# Redesigning a nanobody against a thioredoxin family protein

The target, a thioredoxin family protein from Micrococcales: MSEHTLTVLLVPDCPHAAHALDLAQQALVAIGLNATIETLEINDQAQADRLQFAGSPSFHLDGTDLFPTNSPPAIACRVYPTTAGLSGTPDLRDLTDALNAASH

The starting nanobody: QVQLQESGGGLVQAGGSLRLSCVASGRSISELWNVWFRQAPGKERKFVAAINGDRTYYAESVKGRFTISRDNAKNTVHLQMNSLKPEDTAVYYCHSYDLSENENYWGKGTQVTVSS

In silico complex, binder last:
């Protein structure tokens, strides 16, 4: 079976890191996707540029951002629109939808 | 603590324009993300537009037709809505987001109805 890699990209001391990792786990379980969860710390602009890092947290499946954006790469917080307003992390439903779309 | 009060909703013909305003109290809007959401009958609340600092953001369905702006001196956020379509019919909510505290504030909403 093919195994995917779901990477959670974070800045140092991101206040949303624990929740982002929990969402990643929940989303993989919800859709039954066989994937390894990894974290990657982004601590300089050259790294952000190479990875197209759009802010912390970001979610990449096999190197591709699940929430594509035209924002320039930056070492900054990322903001996600949710039905409850803006948030520092996506809704679980949006993450599962993005994983489904990207993994099939 | 932030209180938000929307105004400017109403009934307008397709192709027309409306300007929504949202007056904030309790904190300066310059410290917050300022956002418009809308909710059509029977639908989930959806993002429309946001402003933070000098940057603006729009849902794809409204790009080129809607413009978000703010007046820091009056602590007011605006949404200029042009070329309105029946599918823009919704309750529009003013929303403020404090990223550092992860706190959300909501107005009571204002009805926009676009007739064909």
């Amino acid at each position: 079976m093919s195994e995917h890699t779901l990477t959670v990209l974070l800045v140092p001391d991101c206040p949303h890191a624990a929740h982002a990792l929990d969402l990643a786990q929940q989303a993989l379980v919800a859709i039954g996707l066989n994937a390894t969860i990894e974290t990657l710390e982004i601590n300089d602009q050259a790294q952000a540029d190479r990875l197209q890092f759009a802010g912390s947290p970001s979610f990449h499946l096999d190197g591709t951002d699940l929430f594509p954006t035209n924002s320039p790469p930056a070492i900054a917080c990322r903001v996600y629109p949710t039905t409850a307003g803006l948030s520092g992390t996506p809704d679980l439903r949006d993450l599962t939808d993005a994983l489904n779309a990207a993994s099939h | 603590q932030v209180q938000l009060q929307e105004s400017g909703g109403g009934l307008v013909q397709a192709g027309g324009s409306l300007r929504l305003s949202c007056v904030a109290s309790g904190r300066s809007i310059s410290e917050l993300w300022n956002v418009w959401f809308r909710q059509a009958p029977g639908k989930e609340r959806k993002f429309v537009a946001a402003i933070n600092g000098d940057r603006t953001y729009y849902a794809e369905s409204v790009k080129g037709r809607f413009t978000i702006s703010r007046d820091n001196a009056k602590n007011t956020v605006h949404l200029q809505m042009n070329s309105l379509k029946p599918e823009d019919t919704a309750v529009y909510y003013c929303h403020s987001y404090d990223l550092s505290e992860n706190e959300n504030y909501w107005g009571k909403g204002t009805q926009v109805t676009v007739s064909s």

The site is mostly loop, centred on the target's C77 to G88 stretch. The nanobody initially meets it with CDR1, CDR3 and several framework residues, surrounding target L86. Numbering is sequential along each chain, and every substitution is in the nanobody.

All structures and binding effects here are computed, not measured in a laboratory.

## R55D

Problem: Tell me if R55D compromises binding.

Solution: Yes, predicted binding is compromised. R55 in CDR2 only grazes target S71 and P72, yet the shorter, oppositely charged aspartate leaves no reliable pose. Such light contacts don't explain the loss.

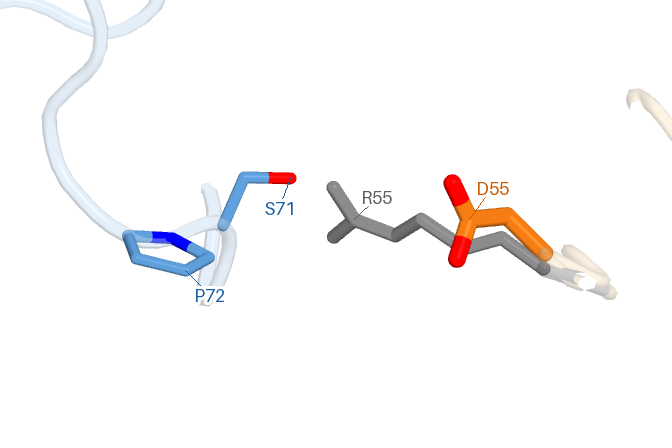
R55D overlaid on the earlier pose near S71 and P72, with the old side chain gray, the new one orange and target residues blue. Only one of the repeated predictions is pictured each time, with dashes for its possible hydrogen bonds; the discussion ignores those that don't recur across predictions.

## H95I/N104T

Problem: Would H95I/N104T make the binder better?

Solution: Probably not; it looks far worse. Both CDR3 residues originally hydrogen-bond to the backbone of target L86, and H95 also rests against G85. The variant has no dependable pose. Isoleucine cannot make a side-chain hydrogen bond, but the blame can't be assigned to either substitution alone.

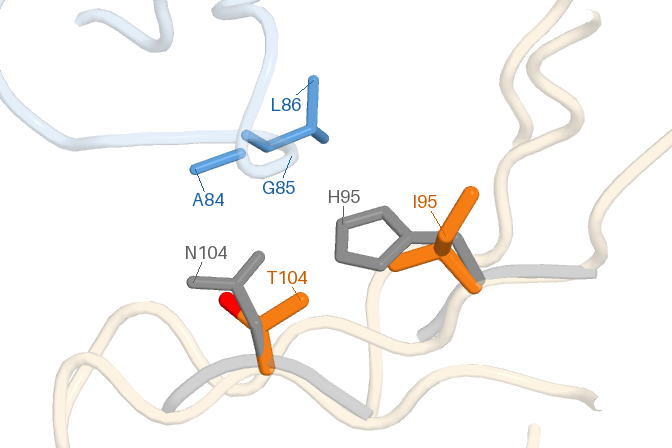
H95I/N104T overlaid on the earlier pose beside target A84, G85 and L86.

## L99W

Problem: Could you let me know whether L99W tends to improve or spoil binding?

Solution: It is predicted to improve it. Leucine at this CDR3 position touches target C77 and V79. Tryptophan keeps C77, reaches C14, P15 and H16, and hydrogen-bonds to the R78 backbone, while its own backbone bonds to H16. Nanobody N102 also meets H16.

The broad ring apparently bridges two target segments, outweighing the loss of E44's salt bridge to target R93 and N104's bond to target L86. L99W is carried forward.

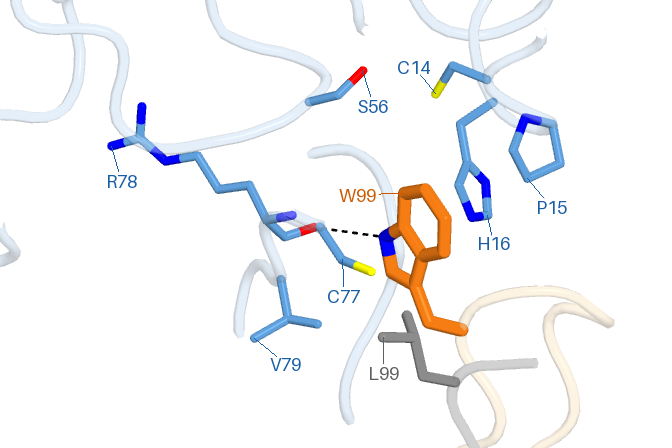
L99W among target C14, P15, H16, C77 and R78.

## V35A

Problem: A basic question, but what does V35A do to affinity?

Solution: It raises predicted affinity. Valine and alanine at this CDR1 position both contact target L86, so the smaller side chain may simply give that leucine room to settle. V35A joins the best design so far.

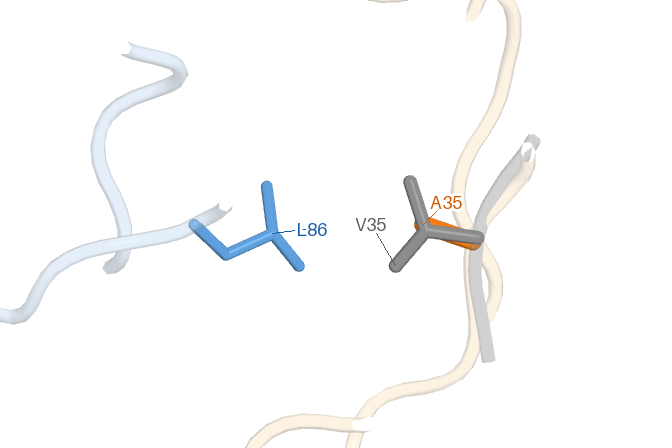
V35A next to target L86.

## Y97H/N102Y

Problem: Tell me if Y97H/N102Y compromises binding.

Solution: Yes, severely, in the prediction. Y97 in CDR3 lies against target V79, L86 and S87 and hydrogen-bonds to the G88 backbone. Histidine retains only L86, bonding to its backbone instead, while position 102 touches target H16 either way.

Despite new contacts elsewhere, nanobody W99 loses its hold on target S56 and R78. Position 97 is the likelier culprit, though this pair doesn't isolate it.

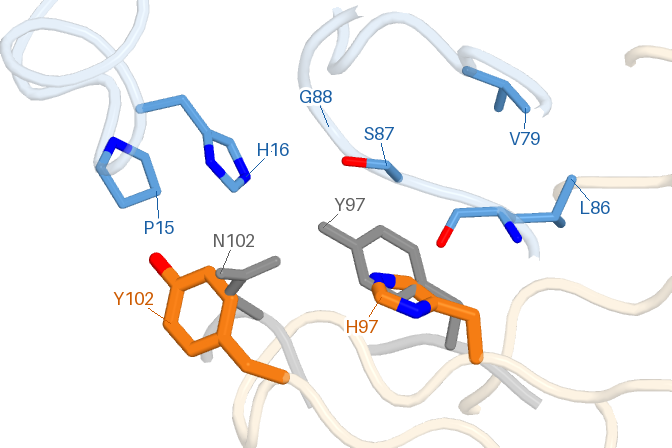
Y97H/N102Y with target H16, V79, L86, S87 and G88.

## H95Y

Problem: Would H95Y make the binder better?

Solution: Probably not; it looks worse. Tyrosine preserves histidine's contacts with target G85 and L86, including the backbone hydrogen bond. Nanobody R55 and Y57 gain contacts, but A35 loses target L86, suggesting that the larger ring disturbs the fit there.

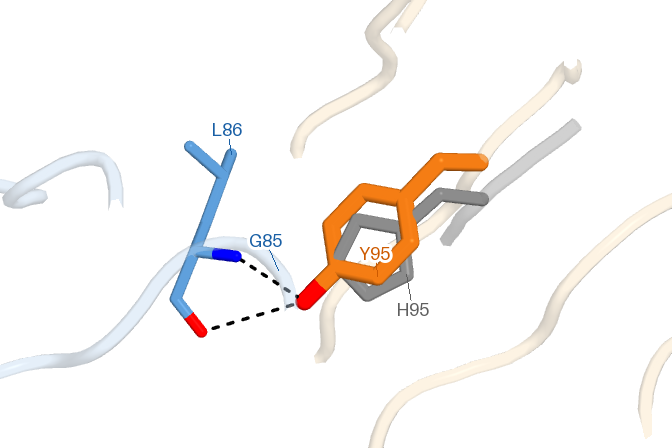
H95Y beside target G85 and L86.

## W33Y

Problem: I'd like to know whether W33Y tends to improve or spoil binding.

Solution: It seems to do neither in the model. W33 in CDR1 covers target C77, V79 and L86, and tyrosine keeps the last two. Nanobody W99 also loses a bond to the target's S56 backbone. A smaller aromatic seems adequate, but the best design so far keeps W33.

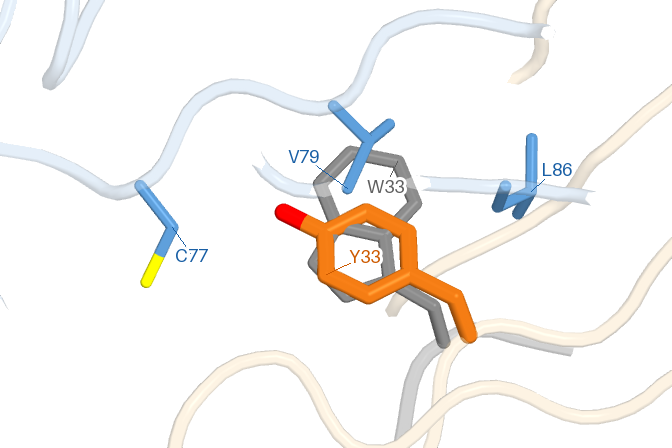
W33Y near target C77, V79 and L86.

## H95W

Problem: What does H95W do to affinity?

Solution: It sharply reduces predicted affinity. Histidine fits against target G85 and L86, whereas tryptophan yields no credible pose. The double ring is probably too bulky so close to the target's backbone.

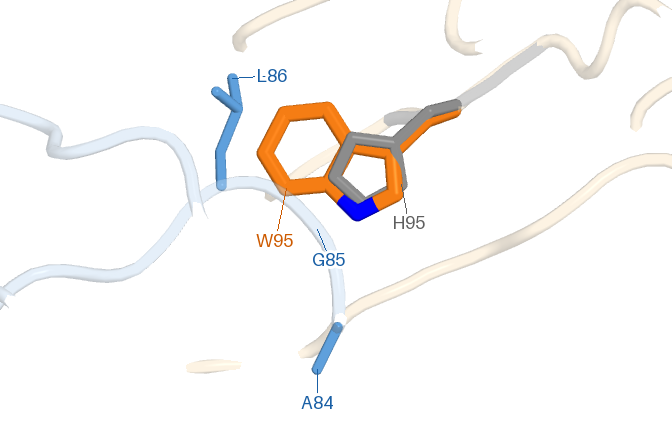
H95W overlaid on the earlier pose by target A84, G85 and L86.

## Y97R

Problem: Tell me if Y97R compromises binding.

Solution: Yes, predicted binding suffers badly. Arginine keeps target L86 but gives up V79, S87 and the G88 hydrogen bond. Nanobody W99 shifts from target C14 and P15 toward S87 and G88. A flexible, charged chain seems a poor replacement for a flat ring.

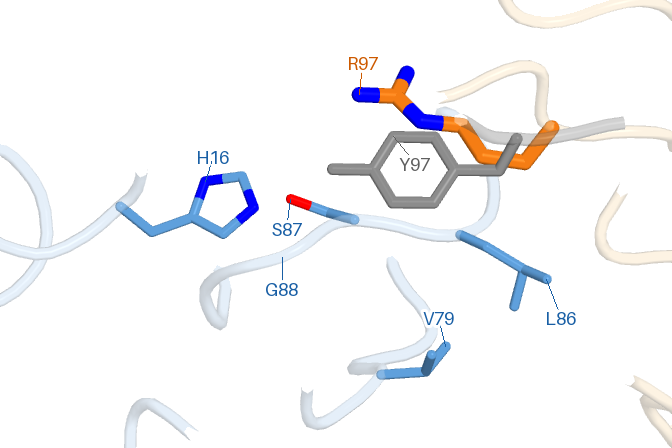
Y97R with target V79, L86, S87 and G88.

## Y97N

Problem: Would Y97N make the binder better?

Solution: Probably not; it looks far worse. Asparagine touches target L86 and bonds to its backbone, but misses tyrosine's other partners, and nanobody W99 loses target S56. A polar group alone apparently can't replace the ring's reach.

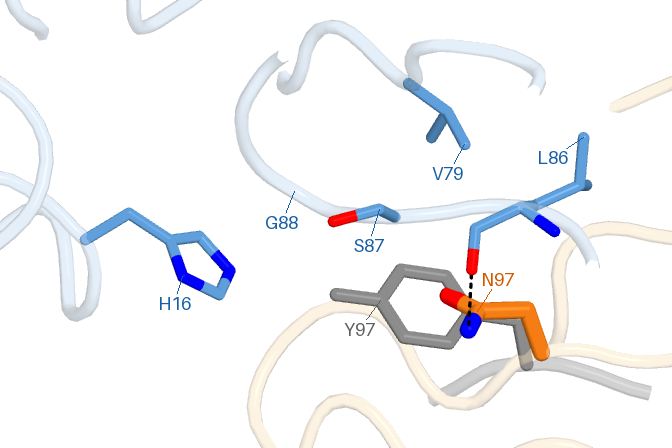
Y97N with target V79, L86, S87 and G88.

## A35Q

Problem: Could you say whether A35Q tends to improve or spoil binding?

Solution: It is expected to spoil it badly. Alanine sits against target L86, and with glutamine the model finds no convincing pose. A longer, polar side chain likely crowds the leucine, consistent with alanine outperforming valine.

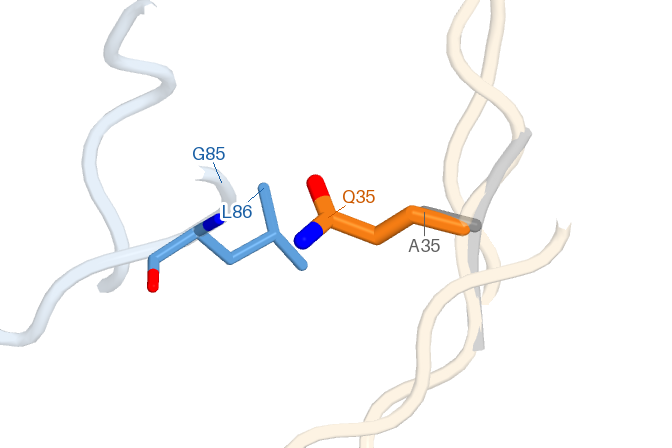
A35Q overlaid on the earlier pose near target G85 and L86.

## N52H

Problem: Excuse the simple question, but what does N52H do to affinity?

Solution: It raises computed affinity. N52 in CDR2 has no consistent target contact, while histidine just brushes C77. The ring may fill a little space at the rim, though so faint a contact hardly explains the gain. N52H is carried forward.

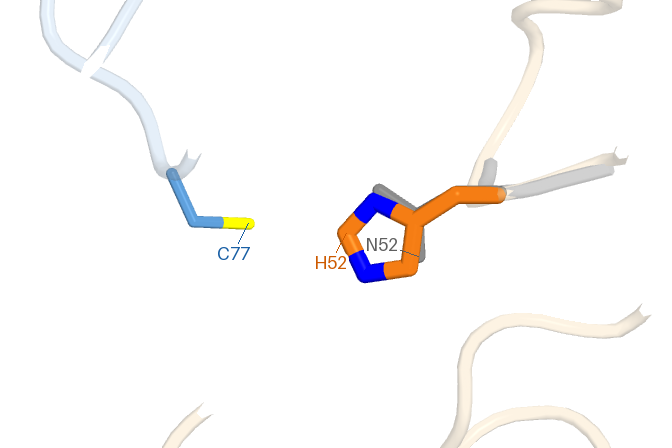
N52H near target C77.

## Y97V/S100Y

Problem: Tell me if Y97V/S100Y compromises binding.

Solution: Yes, the predicted loss is large. In CDR3, tyrosine at 100 presses on target P15, which serine only grazes, but valine at 97 retains just L86. Nanobody R55 and W99 also lose contacts. The result resembles the other Y97 replacements, so S100Y's own effect remains unknown.

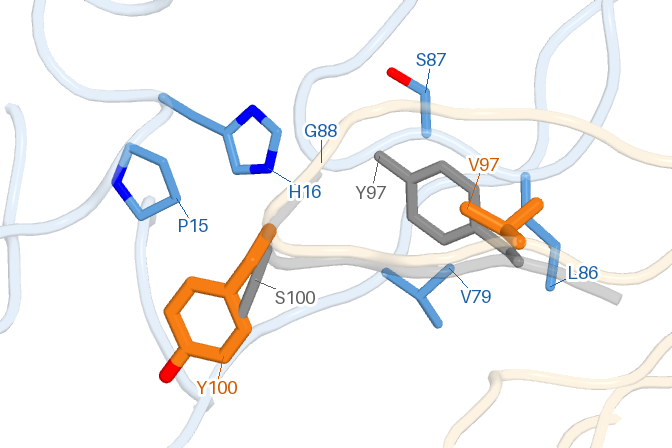
Y97V/S100Y with target P15, V79, L86, S87 and G88.

## A50E

Problem: Would A50E make the binder better?

Solution: Probably not; it looks unchanged. A50 in CDR2 skims target L86, and glutamate makes fuller contact. The cost of placing a charge beside leucine may cancel that benefit. Alanine stays.

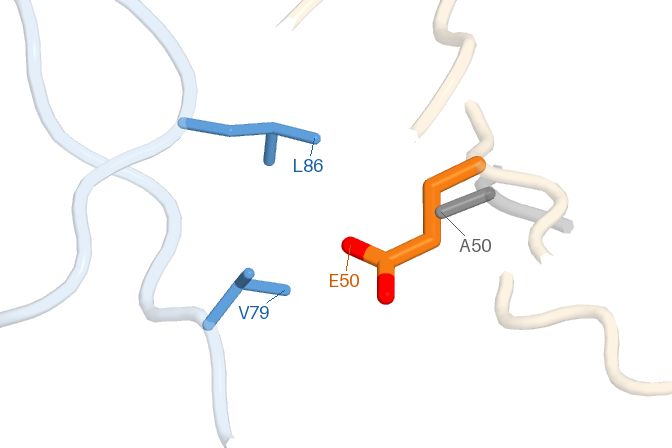
A50E beside target V79 and L86.

## W33F/N104S

Problem: Please let me know whether W33F/N104S tends to improve or spoil binding.

Solution: The prediction is that it improves it. Phenylalanine keeps tryptophan's contacts with target C77, V79 and L86, a nonpolar patch suited to a plain ring. Position 104 stays peripheral, brushing A84 and L86 but no longer G85. The contacts don't explain the gain, and neither substitution can be credited alone. Both are kept.

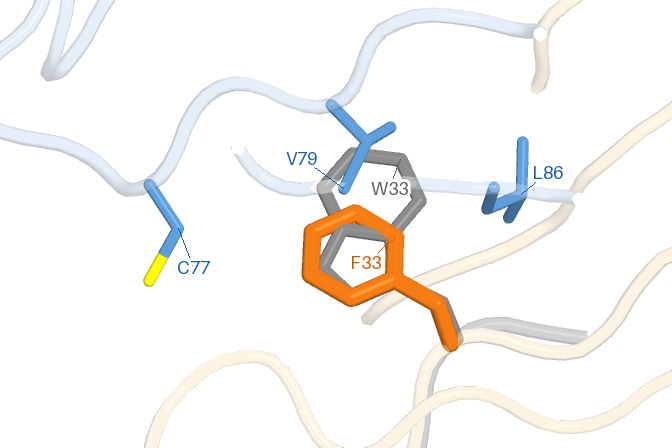
W33F against target C77, V79 and L86.

## H95W with F33, H52 and S104 in place

Problem: What does H95W do to affinity in this background?

Solution: It greatly reduces predicted affinity. Histidine's contacts with target G85 and L86 again give way to an unresolved pose. The intervening substitutions apparently make no room for tryptophan.

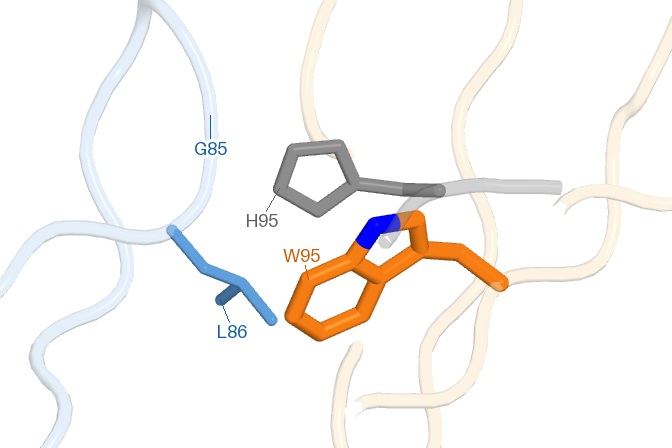
H95W beside target G85 and L86.

## W99F

Problem: Tell me if W99F compromises binding.

Solution: Yes, modelled binding weakens. Phenylalanine keeps target P15, H16 and C77 and adds V79 and G88, but loses C14, S56 and the R78 backbone bond. Like leucine, it lacks tryptophan's span and ring NH, which probably both matter here.

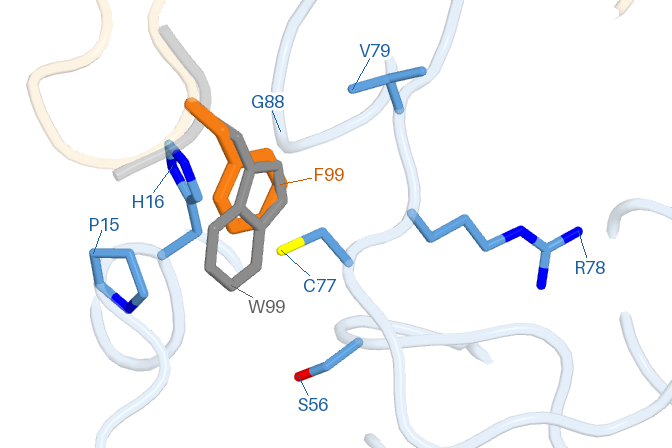
W99F among target P15, H16, S56, C77, R78, V79 and G88.

## Y97R with F33, H52 and S104 in place

Problem: Would Y97R make this version of the binder better?

Solution: Probably not; it looks far worse. Arginine touches target L86 and bonds to its backbone, but again abandons V79, S87 and G88, and nanobody N102 loses target H16. New contacts from nanobody A50, R55 and Y57 evidently don't compensate.

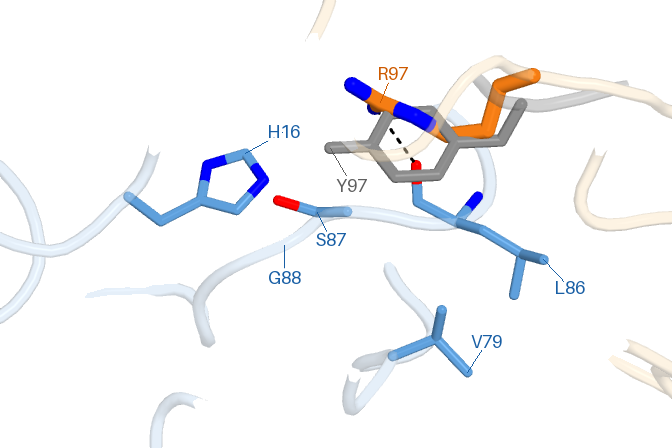
Y97R with target H16, V79, L86, S87 and G88.

## The resulting design

The best design overall carries W33F/V35A/N52H/L99W/N104S: QVQLQESGGGLVQAGGSLRLSCVASGRSISELFNAWFRQAPGKERKFVAAIHGDRTYYAESVKGRFTISRDNAKNTVHLQMNSLKPEDTAVYYCHSYDWSENESYWGKGTQVTVSS

It is predicted to bind far better than the start, with a confidently modelled interface.

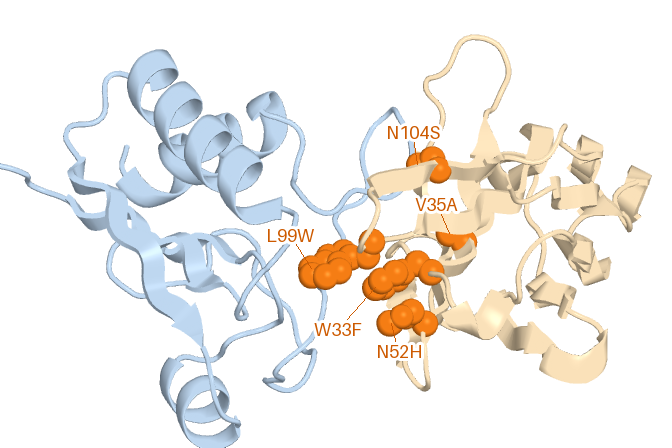
The final complex, with the target pale blue, the nanobody pale orange and the changed side chains as orange spheres.

## What this target wants

The predictions favor a close, largely aromatic enclosure around target L86. That means a ring at nanobody position 33, a small alanine at 35, and framework F37, F47 and W106 lining target P81, G85 and L86.

In CDR3, they favor compact histidine at 95 for the target's L86 backbone, tyrosine at 97 to span V79 through G88, and tryptophan at 99 to join the C14 to H16 segment with C77 and R78. In CDR2, histidine is preferred to asparagine at 52, and arginine to aspartate at 55.

They disfavor larger rings at 95, a long polar side chain at 35, a smaller residue at 99, and every replacement tried for Y97. Extra contacts at the rim do not appear to make up for disturbing this core.